Tuning a nanobody against a DUF4258 domain-containing protein

A loop phenylalanine was the most distinctive residue of this site, surrounded by side chains from the nanobody's framework and all its CDRs. The target was a DUF4258 domain-containing protein from an Anaerolineae bacterium. No experiment stands behind the structures or binding outcomes described here; all are predictions.

Target sequence: MTHIIRAHNIDYIVRVHALDNMRERFISDELVIKTLEEGELIEQAHGNDLCELHYFDDYFQEIVVIRVAVNEPQKAIITVIDDTRPKKE

Starting nanobody: QVQLQESGGGLVQTGGSLRLSCKASGRTFSIYKMAWSRQAPGKQREFVASIDLIDGSTRYSGSVKGRFTVSRDNAKETVYLQMNDLKPEDSAVYYCAARAPLDDRDSGEIKHYWGRGTQVTVSS

Predicted structure:
Amino acid sequence: MTHIIRAHNIDYIVRVHALDNMRERFISDELVIKTLEEGELIEQAHGNDLCELHYFDDYFQEIVVIRVAVNEPQKAIITVIDDTRPKKE
Amino acid sequence: QVQLQESGGGLVQTGGSLRLSCKASGRTFSIYKMAWSRQAPGKQREFVASIDLIDGSTRYSGSVKGRFTVSRDNAKETVYLQMNDLKPEDSAVYYCAARAPLDDRDSGEIKHYWGRGTQVTVSS
């Protein structure tokens, strides 16, 4: 089953492991699109762009972090992860 | 939509142990992370511990690390806080919270569910 997400007016094929993690971590297509279109580009290497979106959670004392990696030559979303980390003190 | 109910609080002597429970009910299918916090009279609420219900990873505040253990049941509907070597400064109302998935339609606001709390009193 092919899953496609359209961001920046480009269709990206979502790789199986990325889609599996989206479902496991409750990450919607819309949140992936927001990460690609409005997130910070934090790494660009080997044909891959890594984008990040984050939110502060004061109750849990952590930074909720969504990262999305896209391989631009293949037009593929290869990684979608919840990379949440402790709030630094 | 989701209700959290803490239980297991009470009065215990210094050095003693208690086990708190937090049961989630209602529309719980997307609850994936839960935490314990506590608040003593006149003090700010403080984070105690959290557990990721998907991968089981845990995190603790420095004040409780090594003494408290957070865990979950197999159904992932109840979270526990095992409190050992209790001290008077652990006396507080203990709350559990659950984190809902991010919804980009809410402009990235993080939504939580809370319980009403359970009192823990550690006597000298």
């Amino acid at each position: 089953m092919t899953h496609i997400i359209r961001a920046h007016n480009i269709d990206y094929i979502v790789r199986v492991h990325a889609l599996d993690n989206m479902r496991e971590r409750f990450i919607s297509d819309e949140l992936v699109i927001k990460t690609l279109e409005e997130g910070e580009l934090i790494e660009q290497a080997h044909g891959n762009d890594l984008c990040e979106l984050h939110y502060f959670d004061d109750y849990f004392q952590e930074i909720v972090v969504i990262r999305v990696a896209v391989n631009e030559p293949q037009k593929a979303i290869i990684t979608v992860i919840d990379d949440t980390r402790p709030k630094k003190e | 939509q989701v209700q959290l109910q803490e239980s297991g609080g009470g009065l215990v002597q210094t050095g003693g142990s208690l086990r708190l429970s937090c049961k989630a009910s209602g529309r719980t299918f997307s609850i994936y992370k839960m935490a314990w916090s506590r608040q003593a009279p006149g003090k700010q609420r403080e984070f105690v511990a959290s557990i990721d219900l998907i991968d089981g990873s845990t995190r603790y505040s420095g004040s409780v690390k090594g003494r408290f253990t957070v865990s979950r049941d197999n159904a992932k509907e109840t979270v526990y806080l095992q409190m050992n070597d209790l001290k008077p400064e652990d006396s507080a109302v203990y709350y559990c919270a659950a984190r809902a998935p991010l919804d980009d339609r809410d402009s990235g606001e993080i939504k939580h569910y809370w319980g009403r709390g359970t009192q823990v009193t550690v006597s000298s």

Numbering runs sequentially along each chain, without an antibody scheme, and every substitution was in the binder. The phenylalanine, target Phe60, lay between the acidic Asp57 and Glu62. The site also included target Arg25 and Phe26, and a patch around Leu31 and Tyr55.

The first variant was Ala98→Met/Leu102→Trp, both in CDR3. Ala98 had grazed target Phe60, while Leu102 rested against target Leu31 and Val64. The prediction was a much worse binder than the start. Met98 still hardly reached the phenylalanine, and Trp102 kept the leucine's partners and added target Tyr55, so the contacts did not explain the loss.

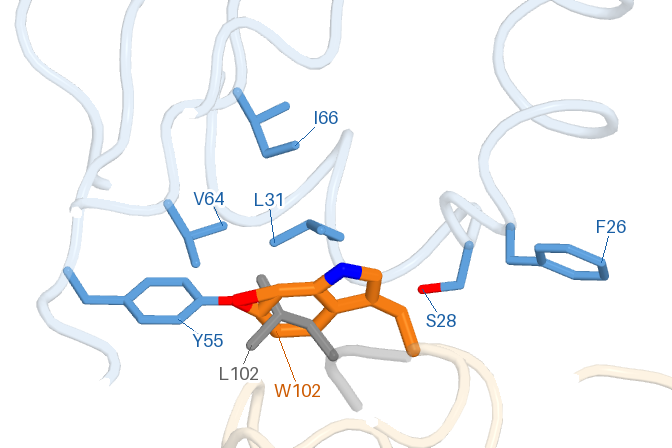
Leu102→Trp near target Leu31, Tyr55 and Val64, with the old side chain gray, the new one orange and target residues blue. In every panel, a dashed line is a polar contact in that particular model; the description keeps to bonds found in a majority of the models.

Arg59→Val/Arg99→Tyr/Ile110→Asn spanned CDR2 and CDR3. Arg59 had hydrogen-bonded to the backbone of target Phe60 and Gln61 and paired with Glu62. Arg99 had formed salt bridges with target Asp57 and Glu62, and Ile110 lay against target Tyr55, Asp57 and Val64. Predicted affinity fell sharply, and no reliable pose emerged. Taking positive charge away from the acidic residues was a plausible cause, though the polar asparagine may also have contributed.

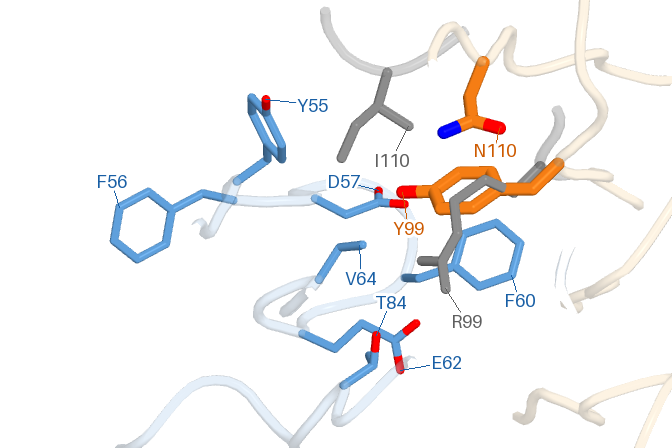
Ile110→Asn and Arg99→Tyr, overlaid on the earlier pose, with target Tyr55, Asp57, Phe60 and Glu62.

Ser50→Met/Arg59→Asp changed a small CDR2 residue touching target Phe60 and reversed the charge facing target Glu62. With these in place, the binder was predicted to fall far short of the start and could not be placed with confidence. Crowding of the ring and repulsion between acids were both possible.

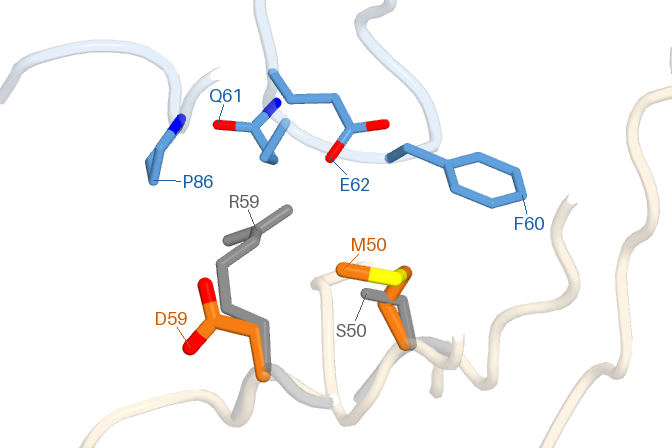
Arg59→Asp and Ser50→Met, overlaid on the earlier pose, with target Phe60, Gln61 and Glu62.

In Tyr32→Val/Arg99→Ile/Ser107→Leu, the CDR1 tyrosine had leaned on target Phe26, the arginine had bridged the target's acids, and the CDR3 serine had brushed target Lys34. According to the model, recognition was severely impaired, leaving the binding geometry uncertain. I suspected the lost salt bridges, which isoleucine cannot form, but that substitution was not tested alone.

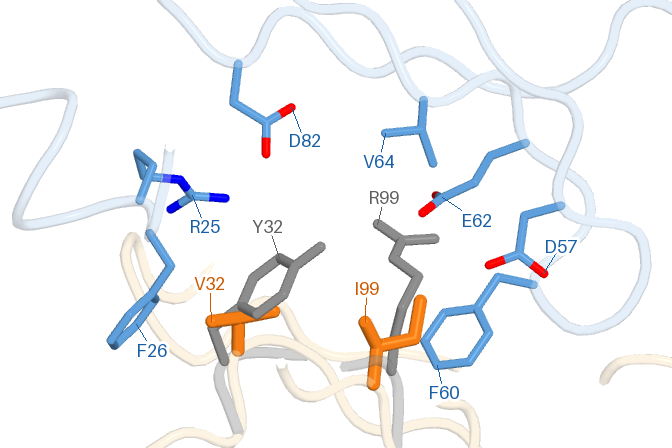
Arg99→Ile and Tyr32→Val, overlaid on the earlier pose, with target Phe26, Asp57 and Glu62.

Tyr32→Glu/Ile54→Leu altered that same neighbour of target Phe26, plus a CDR2 residue lying against target Glu24 and Arg25. The pair appeared to hurt modelled binding badly, with no dependable pose to inspect. A carboxylate may have been a poor match for the aromatic ring, or leucine's different branching may have fitted less well.

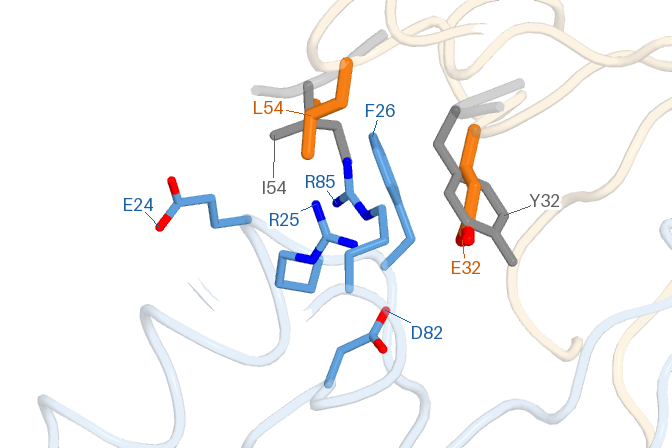
Ile54→Leu and Tyr32→Glu beside target Glu24, Arg25 and Phe26.

Lys33→Asp/Ala98→Ile replaced a CDR1 lysine that touched target Phe60 and paired with Glu62, along with the alanine at the ring's edge. Relative to the start, predicted binding was greatly weakened, and the complex was unresolved. Aspartate probably turned an attraction into a repulsion, although added bulk at binder position 98 could also have mattered.

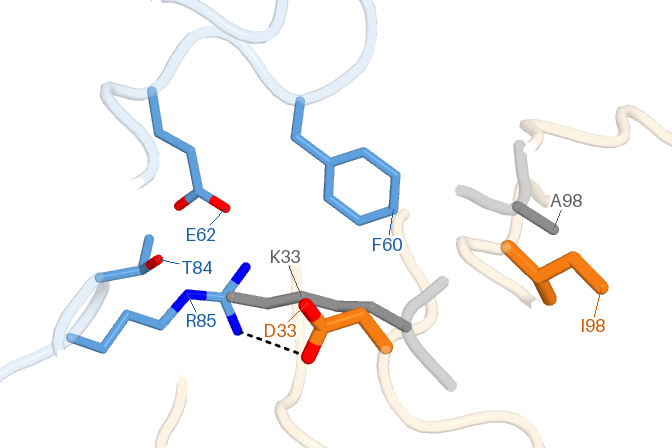
Lys33→Asp and Ala98→Ile near target Phe60 and Glu62.

Ser30→Trp/Tyr32→Ile/Asp104→His changed CDR1 residues contacting target Phe26 and a CDR3 aspartate lying against target Glu30. This was predicted to be a better binder, and it became the best design so far. Trp30 and Ile32 both met target Phe26, and Ile32 also reached target Arg25. His104 touched target Glu30 and Leu31 and made a backbone hydrogen bond to Lys34.

Nearby, binder Phe29 gained contact with target Phe26, and binder Asp55 formed a salt bridge with target Arg25. Better hydrophobic cover of the ring and removal of an acid facing another acid were both reasonable explanations, but their contributions could not be separated.

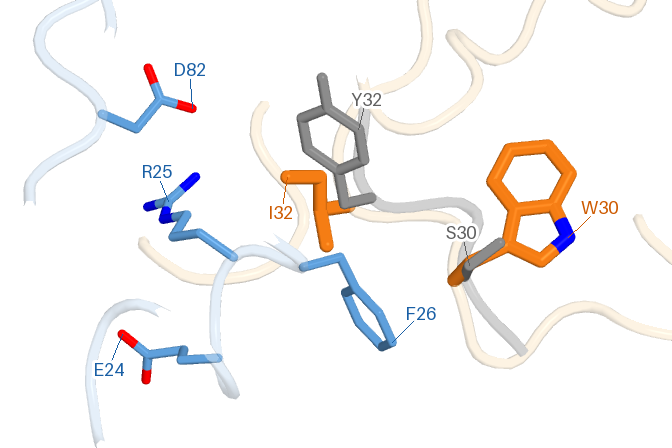
Tyr32→Ile and Ser30→Trp beside target Arg25 and Phe26.

On that background, Arg59→Tyr/His104→Leu replaced the arginine holding the target's Phe60 loop and the histidine beside target Glu30, Leu31 and Lys34. Predicted affinity held about steady, and the pair was not carried forward. Tyr59 kept only a contact with target Pro86, while Leu104 touched the histidine's partners without the hydrogen bond. Binder Ala97 settled against target Phe60, and binder Leu102 left target Val64 and Ile66. Arg59's polar contacts thus seemed dispensable here, unless the leucine compensated for them.

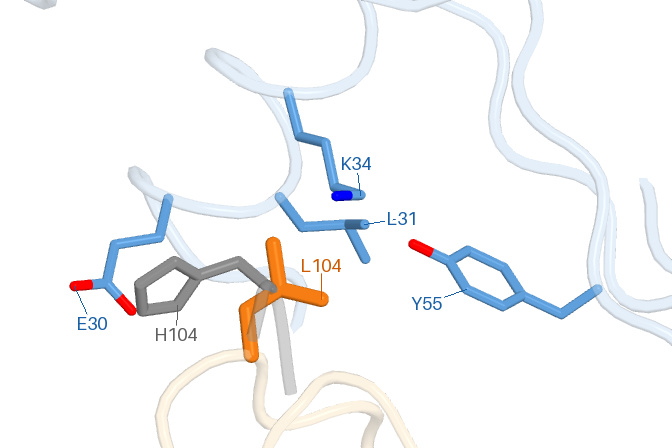
His104→Leu with target Glu30, Leu31, Lys34 and Tyr55.

Ala35→Ile/Asp52→Leu enlarged a CDR1 residue against target Phe60 and removed a CDR2 salt bridge to target Arg25. In the prediction, this binder badly underperformed the best design so far and had no trustworthy pose. Isoleucine may have taken space the ring needed, and leucine could not balance the arginine's charge.

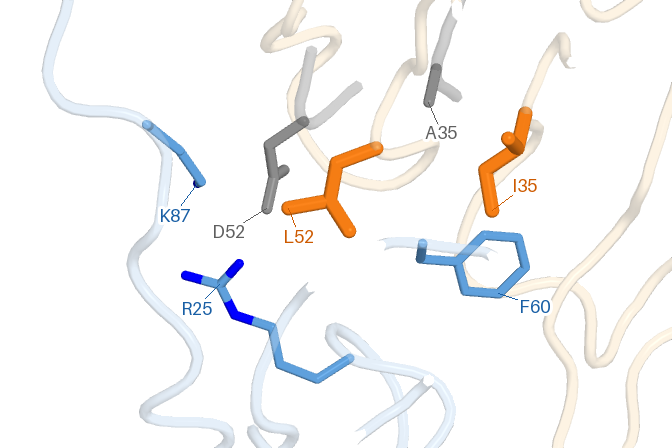
Ala35→Ile and Asp52→Leu with target Arg25 and Phe60.

Lys33→Tyr/Ile54→Glu exchanged the lysine paired with target Glu62 and the isoleucine beside target Glu24 and Arg25. The model indicated much poorer recognition and gave no clear orientation. Likely liabilities were the missing salt bridge and a new negative charge near target Glu24.

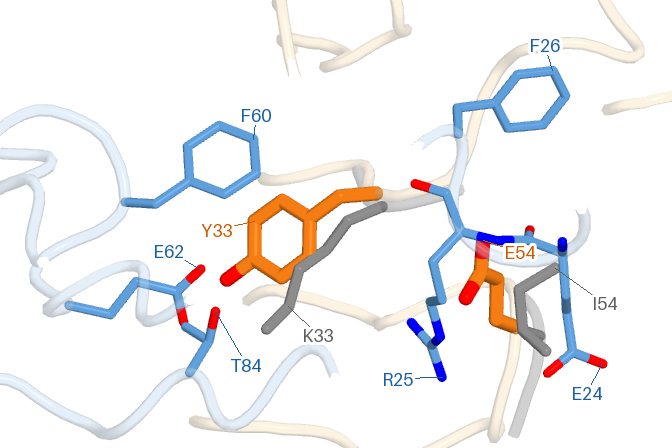
Lys33→Tyr and Ile54→Glu, overlaid on the earlier pose, with target Glu24, Arg25, Phe60 and Glu62.

In Ile32→Val/Asp55→Leu/Arg59→Glu, the isoleucine had touched target Arg25 and Phe26, while the charged CDR2 residues had paired with target Arg25 and Glu62, respectively. Together they seemed very damaging to computed binding. Val32 kept its partners, but Leu55 only skimmed target Arg25, which binder Ile54 also let go. Glu59 retained just target Pro86. Losing salt bridges in both regions while placing an acid near target Glu62 probably accounted for the drop.

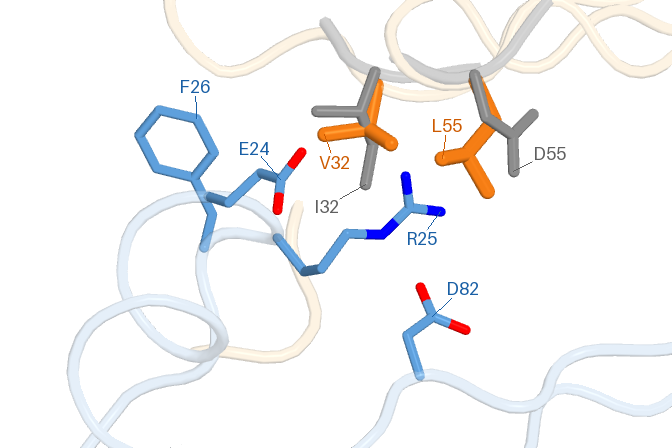
Ile32→Val and Asp55→Leu beside target Glu24, Arg25 and Phe26.

Ala98→Gly/Arg99→Glu/Leu102→Pro changed the CDR3 residues that grazed target Phe60, bridged target Asp57 and Glu62, and covered target Leu31, Tyr55, Val64 and Ile66. Compared with the best design so far, expected binding was heavily impaired, and no credible complex formed. Charge reversal was an obvious suspect, though glycine and proline could also have reshaped the loop.

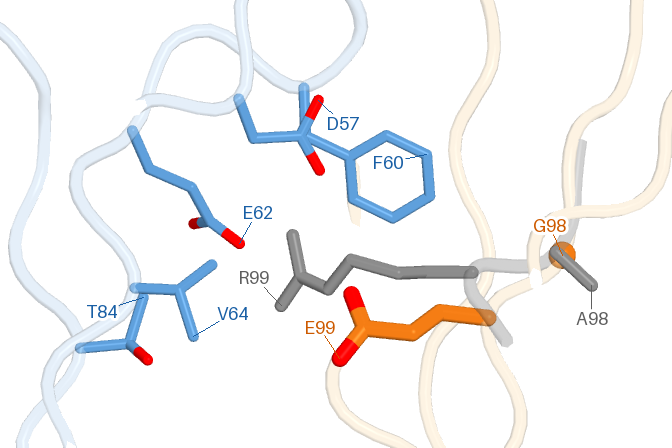
Arg99→Glu and Ala98→Gly, overlaid on the earlier pose, with target Asp57, Phe60 and Glu62.

Arg59→Thr/Ala97→Gly/Pro101→Val removed the arginine facing target Glu62, a CDR3 methyl group just reaching target Phe60, and a proline against target Phe26. The computed result was a far worse binder with an uncertain placement. Since Arg59 had been replaced once without net loss, a looser CDR3 may have contributed, or threonine may simply have been a poorer substitute than tyrosine.

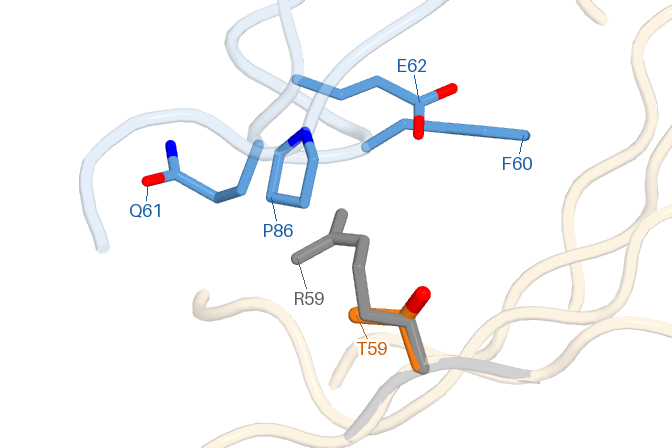
Arg59→Thr, overlaid on the earlier pose, with target Phe60, Gln61, Glu62 and Pro86.

Ala97→Ile/Gly108→Trp enlarged CDR3 residues that had made only glancing contact, the alanine with target Phe60 and the glycine with target Tyr55 and Phe56. Predicted affinity rose, making this the best design so far. Ile97 pressed against target Phe60, as did binder Ser50, and Trp108 spread across target Glu30, Leu31, Lys34 and Tyr55. Binder Leu102 lost target Val64 and Ile66. Filling unused space with hydrophobic side chains probably outweighed that loss, though neither substitution was isolated.

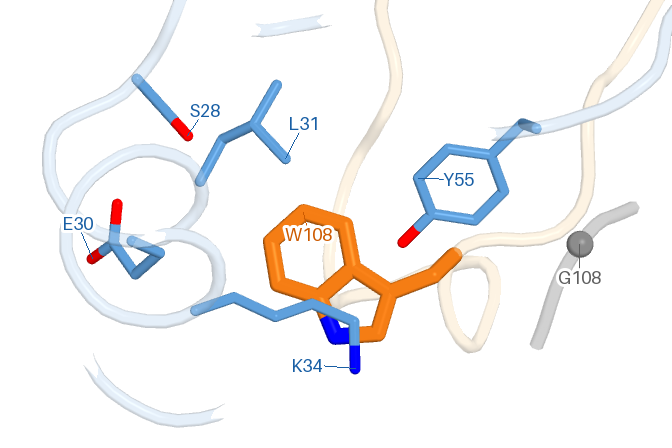
Gly108→Trp, with the old binder overlaid on the new pose, near target Glu30, Leu31, Lys34 and Tyr55.

From there, Lys33→Tyr/Ile97→Ala/Arg99→Lys changed residues that all touched target Phe60, the basic ones also pairing with the neighbouring acids. This binder was predicted to trail the best design so far by a wide margin, without a settled pose. Lysine kept the charge at position 99 but may not have reproduced arginine's geometry, and the other substitutions presumably gave up a salt bridge and some packing.

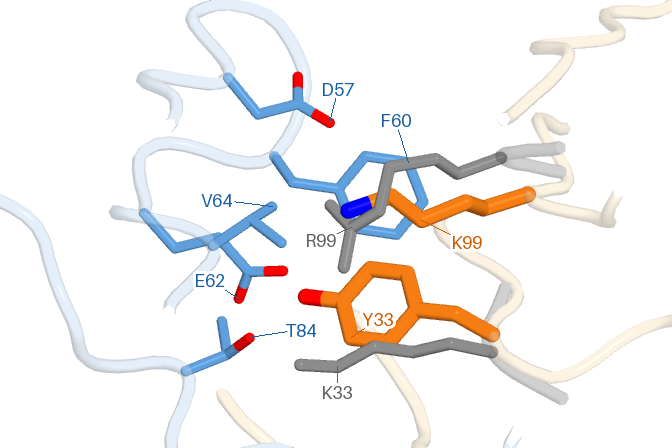
Arg99→Lys and Lys33→Tyr, overlaid on the earlier pose, with target Asp57, Phe60 and Glu62.

Ser50→Glu/His112→Ala replaced the serine against target Phe60 and a CDR3 histidine that hydrogen-bonded to target Asp57 and touched Tyr59 and Phe60. Modelled recognition suffered greatly, and the new contacts could not be established. Burying a charge beside the ring or losing the histidine's interactions could each have been responsible.

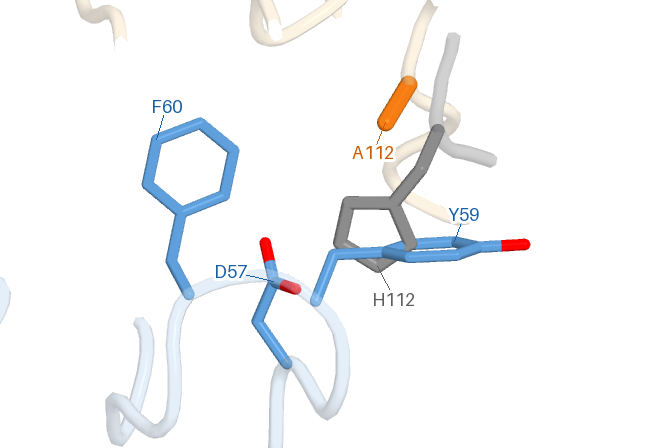
His112→Ala with target Asp57, Tyr59 and Phe60.

The best design overall carried Ser30→Trp/Tyr32→Ile/Ala97→Ile/Asp104→His/Gly108→Trp. It was predicted to bind far better than the start, with a confidently modelled interface.

Final sequence: QVQLQESGGGLVQTGGSLRLSCKASGRTFWIIKMAWSRQAPGKQREFVASIDLIDGSTRYSGSVKGRFTVSRDNAKETVYLQMNDLKPEDSAVYYCIARAPLDHRDSWEIKHYWGRGTQVTVSS

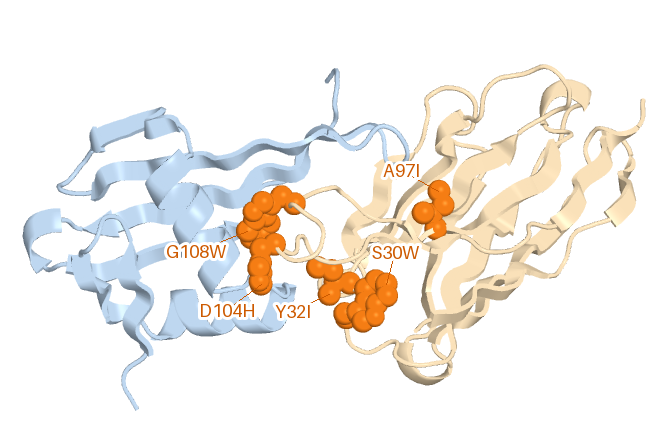
The final complex, with the target pale blue, the binder pale orange and side chains that differ from the start as orange spheres.

The predictions favored a close-fitting pocket for target Phe60, lined by binder Phe47, Ile97 and His112, with small residues at 35 and 50. Framework Arg45 and Trp114 supported the adjacent target Tyr59. Around the pocket they favored complementary charges: binder Lys33 and Arg99 facing the target's acids, and binder Asp52 and Asp55 facing target Arg25. Binder position 59 accommodated arginine or, alongside Leu104, tyrosine.

The predicted gains came with hydrophobic cover, from binder Trp30 and Ile32 on target Phe26, binder Ile97 on target Phe60, and binder Trp108 on the target's Leu31 and Tyr55 patch, together with loss of the acid at binder position 104. The predictions argued against placing acids opposite acids, stripping several salt bridges, and enlarging binder positions 35, 50 or 98. Because every variant combined substitutions, each of these single-position preferences remained an inference.